Mutating an antibody against a T9SS type A sorting domain-containing protein

The target was a T9SS type A sorting domain-containing protein from a Saprospiraceae bacterium, possibly just one domain of it.

Target sequence: MPLSVEKNLIINGKLIIYPNPASNEIYIKNYFGPISVFDQLSRNCLKTEGNSVDLSELPNGLYLVKTSVGIGKIILNR

Starting antibody Fv, numbered sequentially along each chain: VH: QVQLKESGPGLVAPSQSLSITCTVSGFSLTDYAINWVRQPPEKGLEWLGMINFFGNTYYNSALKSRLSITKDNSKSQVFLKMNSLQTDDTARYYCAMGDDGDGFDYWGQGTLVTVSA VL: NIMMTQSPSSLAVSAGEKVTMSCKSSQSLLQKGYINENVAWYQQKPGQSPKLLIYWVSNRDSGVPDRFTGSGSGTDFTLTINSVQTEDLAVYYCHQSKGLPTFGGGTKLEIK

Modelled complex:
């Protein structure tokens, strides 16, 4: 396994994520797998596996959602 | 493969502006933030600022009035501008990026900028 | 801004010895809703760019030997090298990114 490789590189594509704006939980259409959520400071604030993410503990703002098949942008507004 | 390469002027006179370009490959600037870090000779690392995947910028508060970070996503380039250089701005300037964790796993080689009359 | 204070500033040990170095933040790095505290450790060998060793306090980056371990919580964080090798000669930096990123002042490790 190469040590300097493209680990964690995102495949260029768009996700369908709902609801957006979100308040507590988001769902990713036609997807099951690893999910990572990044805030505006580029921090990885959540990592889970499935088709949904519980955002209830995160502050309001813009987030980037990365998966094995694509990325999406969401607005968290409660 | 992920690469970052800094290109800068080398020598700059005091009171002038510094412009450095970070050219990236192996990833999209719409998906990852780019951070700027400098290191004066024989001293520690100092974070300067970042431009995130949305295009928003954040700066070291001590340097904010002198810094500007912009990018061109289509050219895979990030630009650092620093105004009003003094001799203590002499440093190696790096661009760096983190992938899935909060650390910077990819660094350029850095470019030395010397501020001298 | 969150300050990171590293100690000691330098140390020298023999190969095979255990080394511990400390990083202390000016405020708690615990953050509600986040997986882990945003602490990383970097190794910088002479003439090289920094290399990520540890992220999220204790997770080794890919290819980092087991002898490097990170630990801590709140304000107190530690990098340990369980059996120092001659190639571990470097300056080690801690780094927080709970707020705007800041680095510690570094710990220089020398091998006797």

All structures and outcomes below are predictions from a structural model, plausible but never verified by measurement.

The first trial put asparagine in place of heavy-chain Asp31 and tryptophan in place of heavy-chain Asp100. Given these mutations, the model expected greatly diminished binding. Asp31 had touched target Ile71 and hydrogen-bonded through its backbone to Lys66, while Asp100 had bonded to target Asn44 and formed a salt bridge with Lys47. The variant could not be placed reliably. A bulky, neutral ring may have suited that polar site poorly, but the two mutations could not be judged separately.

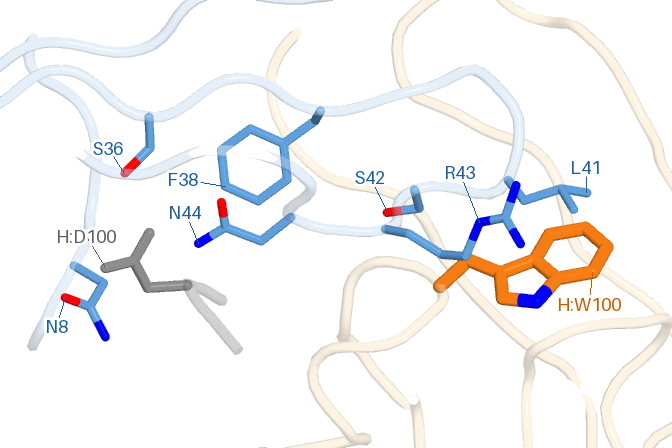
Tryptophan in place of heavy-chain Asp100, laid onto the earlier pose near target Phe38, Arg43 and Asn44, with the old side chain gray, the new one orange and the target blue. These views use one predicted model apiece and draw its polar contacts as dashes; the discussion ignores those that don't recur across predictions.

The second trial put tyrosine in place of heavy-chain Asp102 and phenylalanine in place of light-chain Tyr34. With these, the binder was predicted to hold the target far less firmly. Asp102 had hydrogen-bonded to the backbone of target Asn44, and Tyr34 to target Asp39 and Arg43. No dependable pose emerged. Phenylalanine lacks tyrosine's hydroxyl, so lost hydrogen bonding was a plausible cause, as was crowding at heavy-chain position 102.

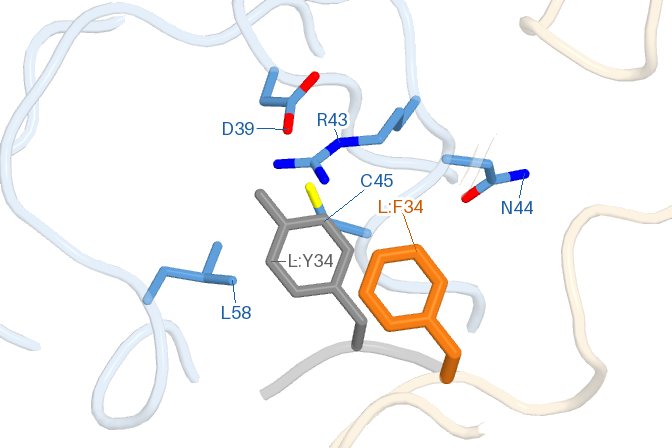
Phenylalanine in place of light-chain Tyr34, with target Asp39, Arg43, Cys45 and Leu58.

When leucine was introduced in place of light-chain Trp56, predicted binding declined. The tryptophan had rested against target Asn44, and without it the model was unsure where the antibody sat. This single mutation suggested that the broad, flat ring gave support that a smaller, branched side chain could not.

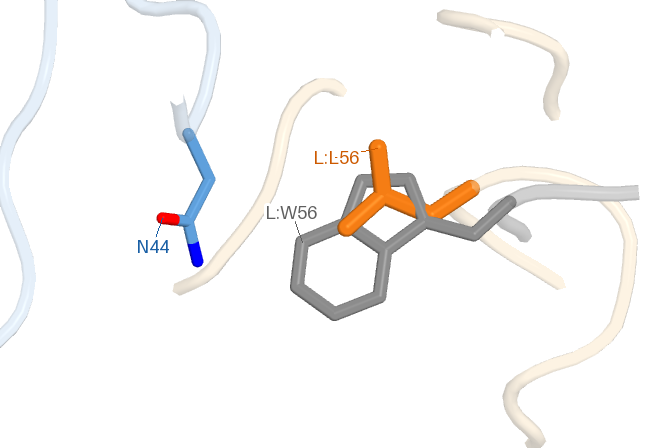
Leucine in place of light-chain Trp56, beside target Asn44.

Arginine in place of both heavy-chain Phe53 and light-chain Gly99 yielded a binder expected to grip much less firmly than the current lead, still the starting design. Phe53 had nestled against target Phe38, Ser42 and Leu64, and Gly99 had just grazed target Arg43. The variant's position was uncertain. Either charge could have been unwelcome, one on a largely hydrophobic patch and the other near a like charge.

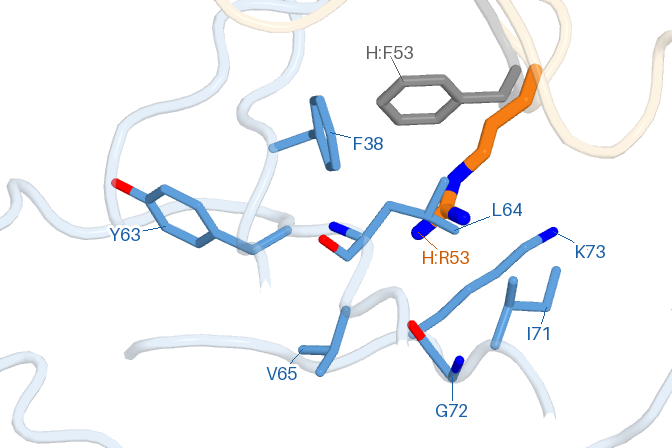
Arginine in place of heavy-chain Phe53, laid onto the earlier pose near target Phe38, Leu64 and Ile71.

Given glutamine in place of light-chain Ser62 and histidine in place of light-chain Ser97, the model expected improved binding. Ser97 had only brushed target Arg43, whereas histidine lay against it and hydrogen-bonded to the backbone of target Leu41. Position 62 had no lasting contact either way. The longer, polar ring was therefore the likelier contributor, though it was not tested alone. Light-chain contacts with target Leu46 and Leu58 were lost, but both mutations were carried forward in the new lead.

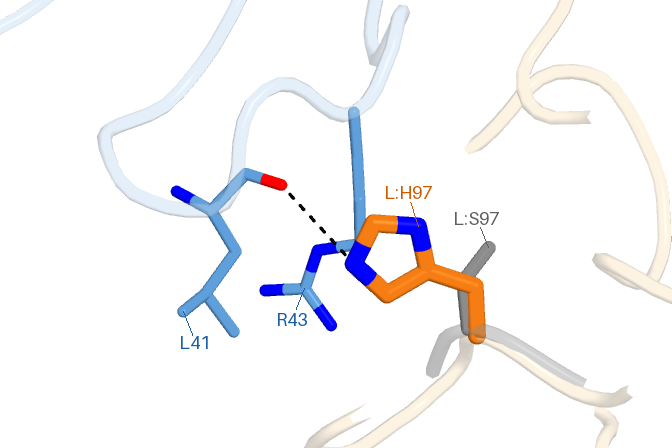
Histidine in place of light-chain Ser97, with target Leu41 and Arg43.

With leucine in place of both heavy-chain Asn52 and Tyr58, the modelled hold on the target was far weaker. Both original residues had hydrogen-bonded to target Gln40, Asn52 to its backbone, and Tyr58 had also leaned on Gln40 and Leu41. The model found no convincing arrangement. Leucine side chains cannot hydrogen-bond, which may have left this target loop without its polar partners.

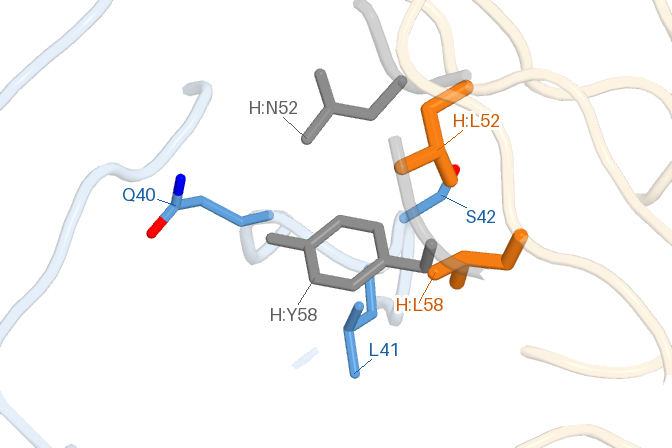
Leucine in place of heavy-chain Asn52 and Tyr58, near target Gln40, Leu41 and Ser42.

When glycine in place of heavy-chain Asn52 and tyrosine in place of heavy-chain Phe54 entered the current lead, computed binding declined. Glycine gave up the bond to target Gln40. Tyrosine kept the ring's contacts with target Gln40, Leu62 and Lys73 and bonded to the backbone of Tyr63, but no longer reached Leu64. Neighboring heavy-chain Phe53 also lost target Phe38 and Ser42. New contacts elsewhere, including with target Leu9, apparently did not compensate.

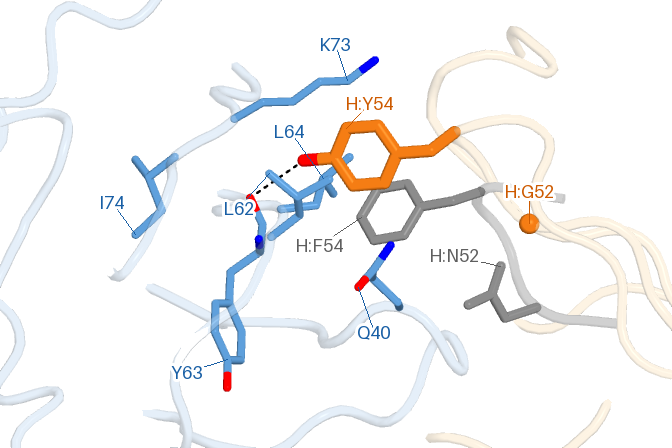
Glycine in place of heavy-chain Asn52 and tyrosine in place of heavy-chain Phe54, with target Gln40, Leu62, Tyr63, Leu64 and Lys73.

Lysine in place of heavy-chain Asn52, with tyrosine in place of heavy-chain Phe53, yielded a binder predicted to grip far less firmly. No trustworthy pose remained to inspect. A long, charged lysine may have been unable to copy asparagine's short bond to target Gln40, or the added hydroxyl may have fitted badly near target Phe38 and Leu64.

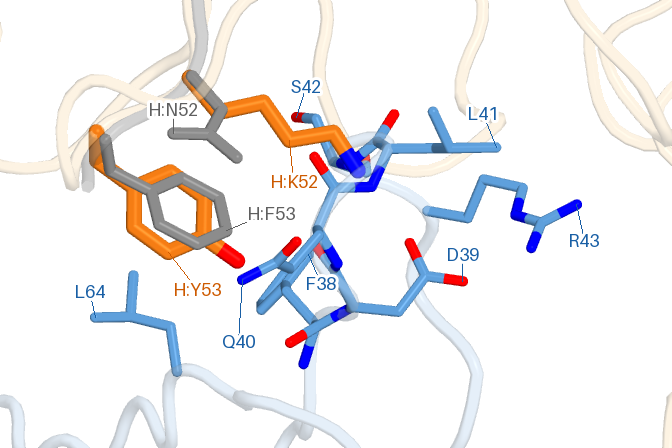
Lysine in place of heavy-chain Asn52 and tyrosine in place of heavy-chain Phe53, laid onto the earlier pose near target Phe38, Gln40 and Leu64.

Given serine in place of heavy-chain Asp31, the model expected greatly improved binding. The backbone bond to target Lys66 survived, while the contact with Ile71 disappeared. Elsewhere, heavy-chain Tyr32 settled against target Leu9 and heavy-chain Asp99 gained a salt bridge with target Lys7. A smaller, neutral residue beside hydrophobic Ile71 may have let the loops seat better. Asparagine had also removed the charge, but its accompanying mutation obscured its effect. The serine variant became the current lead.

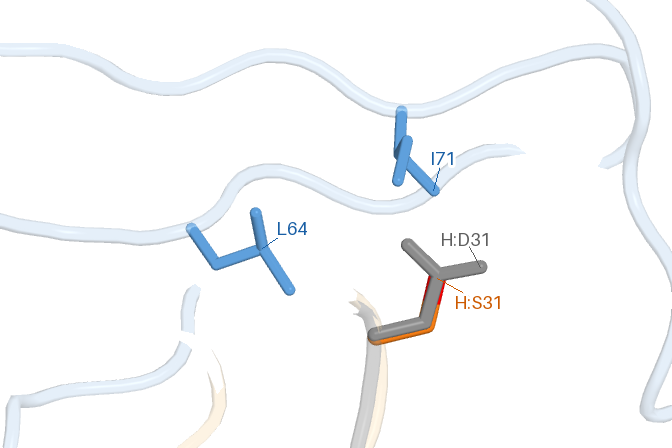
Serine in place of heavy-chain Asp31, with the old binder laid onto the new pose near target Leu64 and Ile71.

With glycine in place of heavy-chain Phe54 and arginine in place of heavy-chain Asp100, the binder was computed to hold much less firmly. Phe54 had spanned target Gln40, Leu62, Tyr63, Leu64 and Lys73. Asp100 had touched target Phe38, bonded to Asn44 and, in this lead, paired with Lys66. Neither replacement kept a stable contact. Removing a ring and reversing a charge near target lysines could each have been costly.

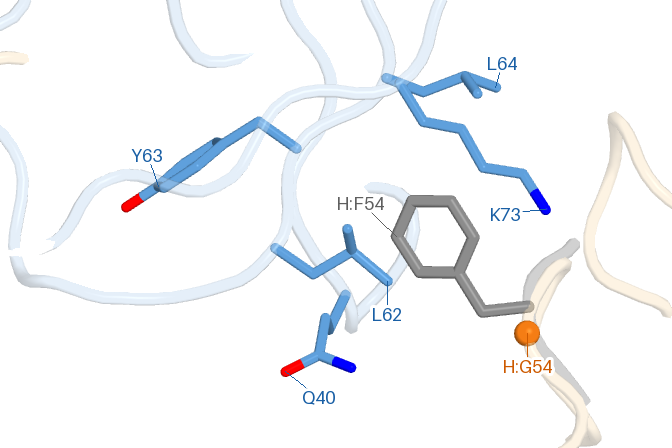
Glycine in place of heavy-chain Phe54, with target Gln40, Leu62, Tyr63, Leu64 and Lys73.

When tryptophan was introduced in place of heavy-chain Phe54 and serine in place of heavy-chain Tyr58, predicted binding fell sharply. The model could not settle on a pose. Tryptophan may have been too large for the site around target Leu62 and Leu64, and serine too small to cover target Gln40 and Leu41 as tyrosine had.

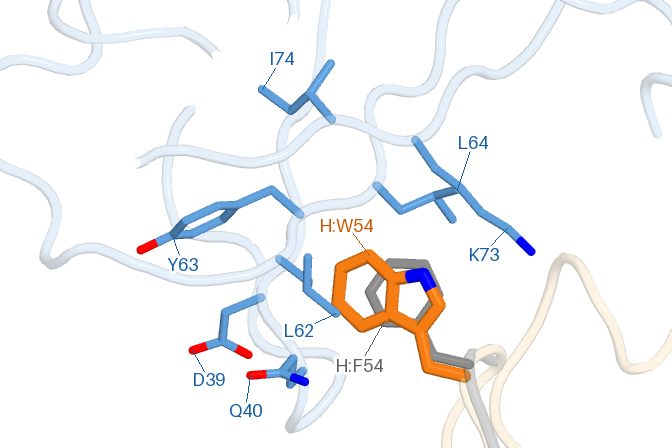
Tryptophan in place of heavy-chain Phe54, near target Gln40, Leu62, Leu64 and Lys73.

Glutamate in place of both heavy-chain Asn52 and Asp100 yielded a binder expected to grip less firmly than the current lead. Glu52 touched target Gln40 without hydrogen-bonding to it. Glu100 paired with target Lys47 instead of Lys66 and lost Phe38 and Asn44, while heavy-chain Asp99 lost its bridge to target Lys7. The longer side chains seemed to fit less precisely, even where the charge was conserved.

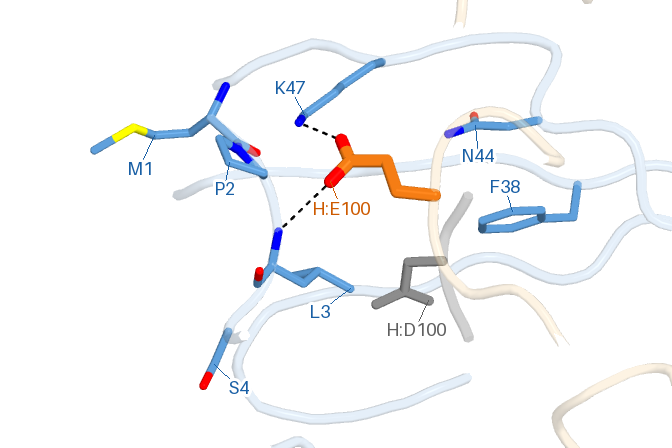
Glutamate in place of heavy-chain Asp100, with target Phe38, Asn44 and Lys47.

Given leucine in place of heavy-chain Phe53 and phenylalanine in place of heavy-chain Tyr106, the model expected much diminished binding. The variant had no well-defined placement. Tyr106 had only skimmed target Lys7 and Leu9, so suspicion fell more on the loss of the ring against target Phe38 and Leu64, although the pairing left this unproven.

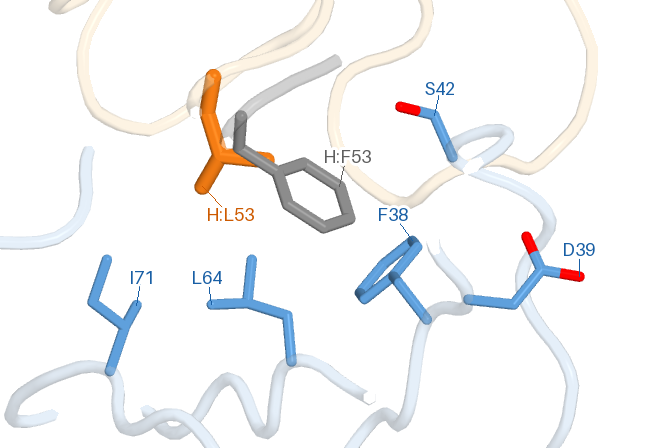
Leucine in place of heavy-chain Phe53, near target Phe38, Ser42 and Leu64.

With arginine in place of heavy-chain Tyr32 and isoleucine in place of heavy-chain Phe53, the predicted hold was far looser. Arginine abandoned target Leu9 and brought a positive charge close to target Lys66. Isoleucine kept target Leu64 but missed Phe38 and Ser42. Repulsion and poorer coverage probably outweighed the contacts gained by the light chain.

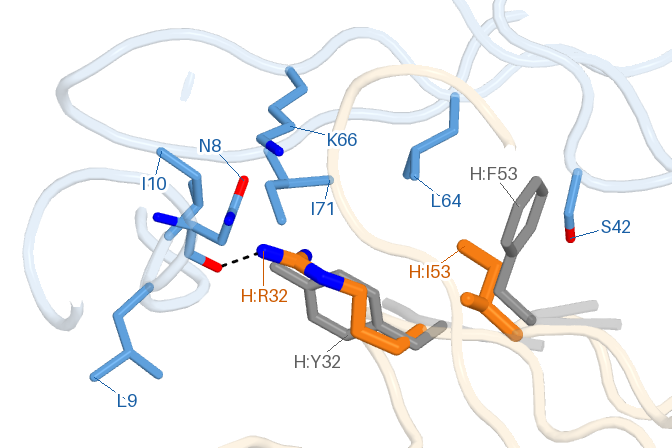
Arginine in place of heavy-chain Tyr32 and isoleucine in place of heavy-chain Phe53, with target Leu9, Ser42, Leu64 and Lys66.

When histidine in place of heavy-chain Tyr58 and glutamate in place of heavy-chain Asp100 were introduced, modelled binding declined. Histidine stayed against target Leu41 but traded close contact with Gln40 for a bond to its backbone. This time Glu100 kept target Phe38 and Asn44, again switching from Lys66 to Lys47. So much was preserved that the contacts did not clearly explain the decline.

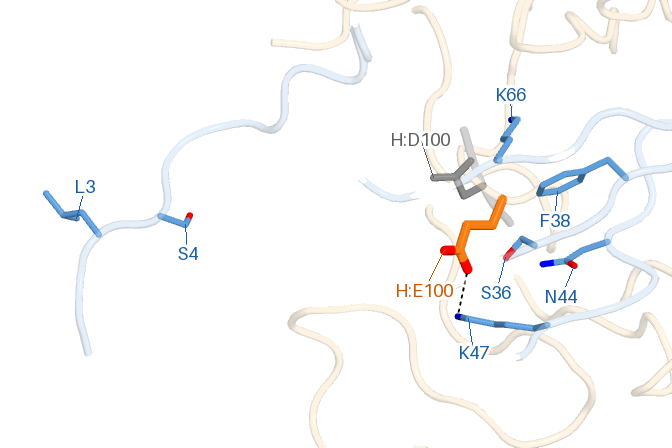
Glutamate in place of heavy-chain Asp100, with target Phe38, Asn44, Lys47 and Lys66.

Phenylalanine in place of heavy-chain Tyr32, with glutamate in place of heavy-chain Asp105, yielded a binder predicted to grip more firmly. Phe32 kept the contact with target Leu9, Glu105 kept the salt bridge with target Lys7, and heavy-chain Asp102 gained contact with target Arg43. A purely hydrophobic ring may have suited the leucine, or a longer acid the lysine, but these similar contacts did not settle the cause. Both mutations joined the current lead.

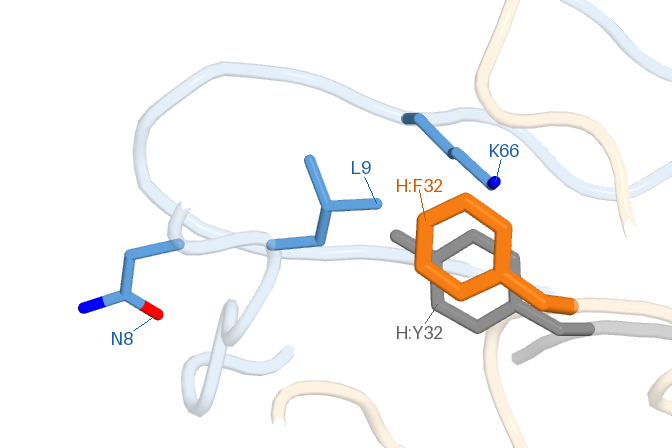
Phenylalanine in place of heavy-chain Tyr32, with target Asn8, Leu9 and Lys66.

Given glutamate in place of heavy-chain Asn52, this time alone, the model expected diminished binding. The bond to the backbone of target Gln40 vanished, and glutamate merely brushed Gln40 and Ser42. Heavy-chain Tyr58 picked up a bond to that backbone but no longer lay against the residue. In agreement with the other replacements here, this suggested a need for asparagine's short, neutral hydrogen-bond donor.

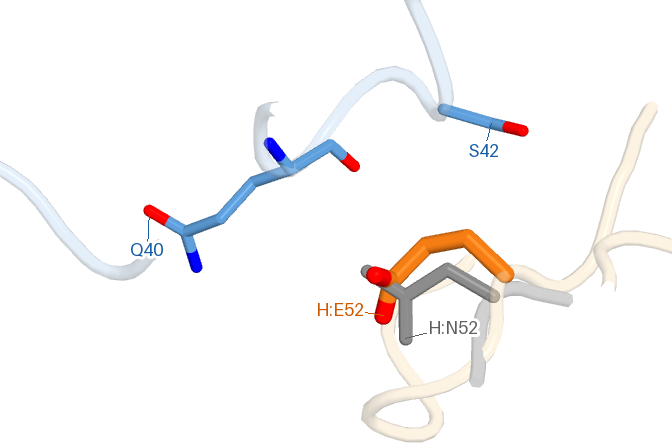
Glutamate in place of heavy-chain Asn52, beside target Gln40 and Ser42.

The best design overall carried heavy-chain Ser31, Phe32 and Glu105 and light-chain Gln62 and His97. It was predicted to bind far better than the starting antibody, with a confidently modelled interface.

Final sequence: VH: QVQLKESGPGLVAPSQSLSITCTVSGFSLTSFAINWVRQPPEKGLEWLGMINFFGNTYYNSALKSRLSITKDNSKSQVFLKMNSLQTDDTARYYCAMGDDGDGFEYWGQGTLVTVSA VL: NIMMTQSPSSLAVSAGEKVTMSCKSSQSLLQKGYINENVAWYQQKPGQSPKLLIYWVSNRDQGVPDRFTGSGSGTDFTLTINSVQTEDLAVYYCHQHKGLPTFGGGTKLEIK

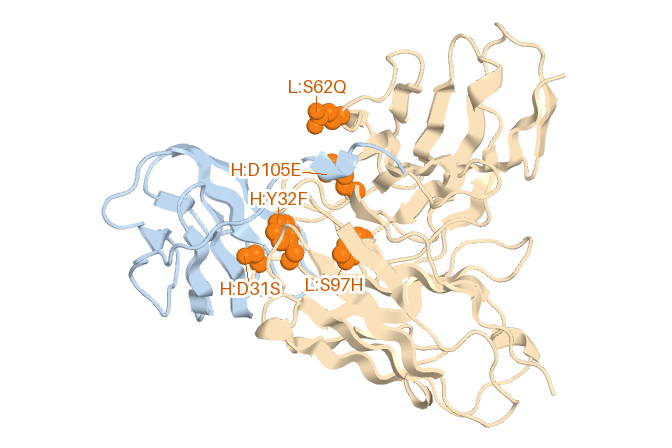
The final complex, with the target pale blue, the binder pale orange and the side chains that differ from the start as orange spheres.

Taken together, the predictions favored aromatic rings on the target's hydrophobic surfaces: heavy-chain Phe53 against target Phe38 and Leu64, heavy-chain Phe54 against target Leu62 through Leu64, and heavy-chain Phe32 against target Leu9. Along the target stretch from Asp39 to Cys45, they favored well-placed hydrogen bonds from heavy-chain Asn52 and Asp102 and light-chain Tyr34, Ile35 and His97, supported by the rings of heavy-chain Tyr58 and light-chain Trp56. They also favored a small, neutral serine at heavy-chain position 31, acids at heavy-chain positions 99 and 105 facing target Lys7, and aspartate at heavy-chain position 100 near target Lys47 and Lys66.

The predictions argued against adding positive charge near the target's lysines and Arg43, altering heavy-chain Phe53 or Phe54, and replacing heavy-chain Asn52 or Asp100. Only the preferences for heavy-chain Ser31 and Asn52 and light-chain Trp56 rested on single mutations, and the rest were inferred from paired changes and modelled contacts.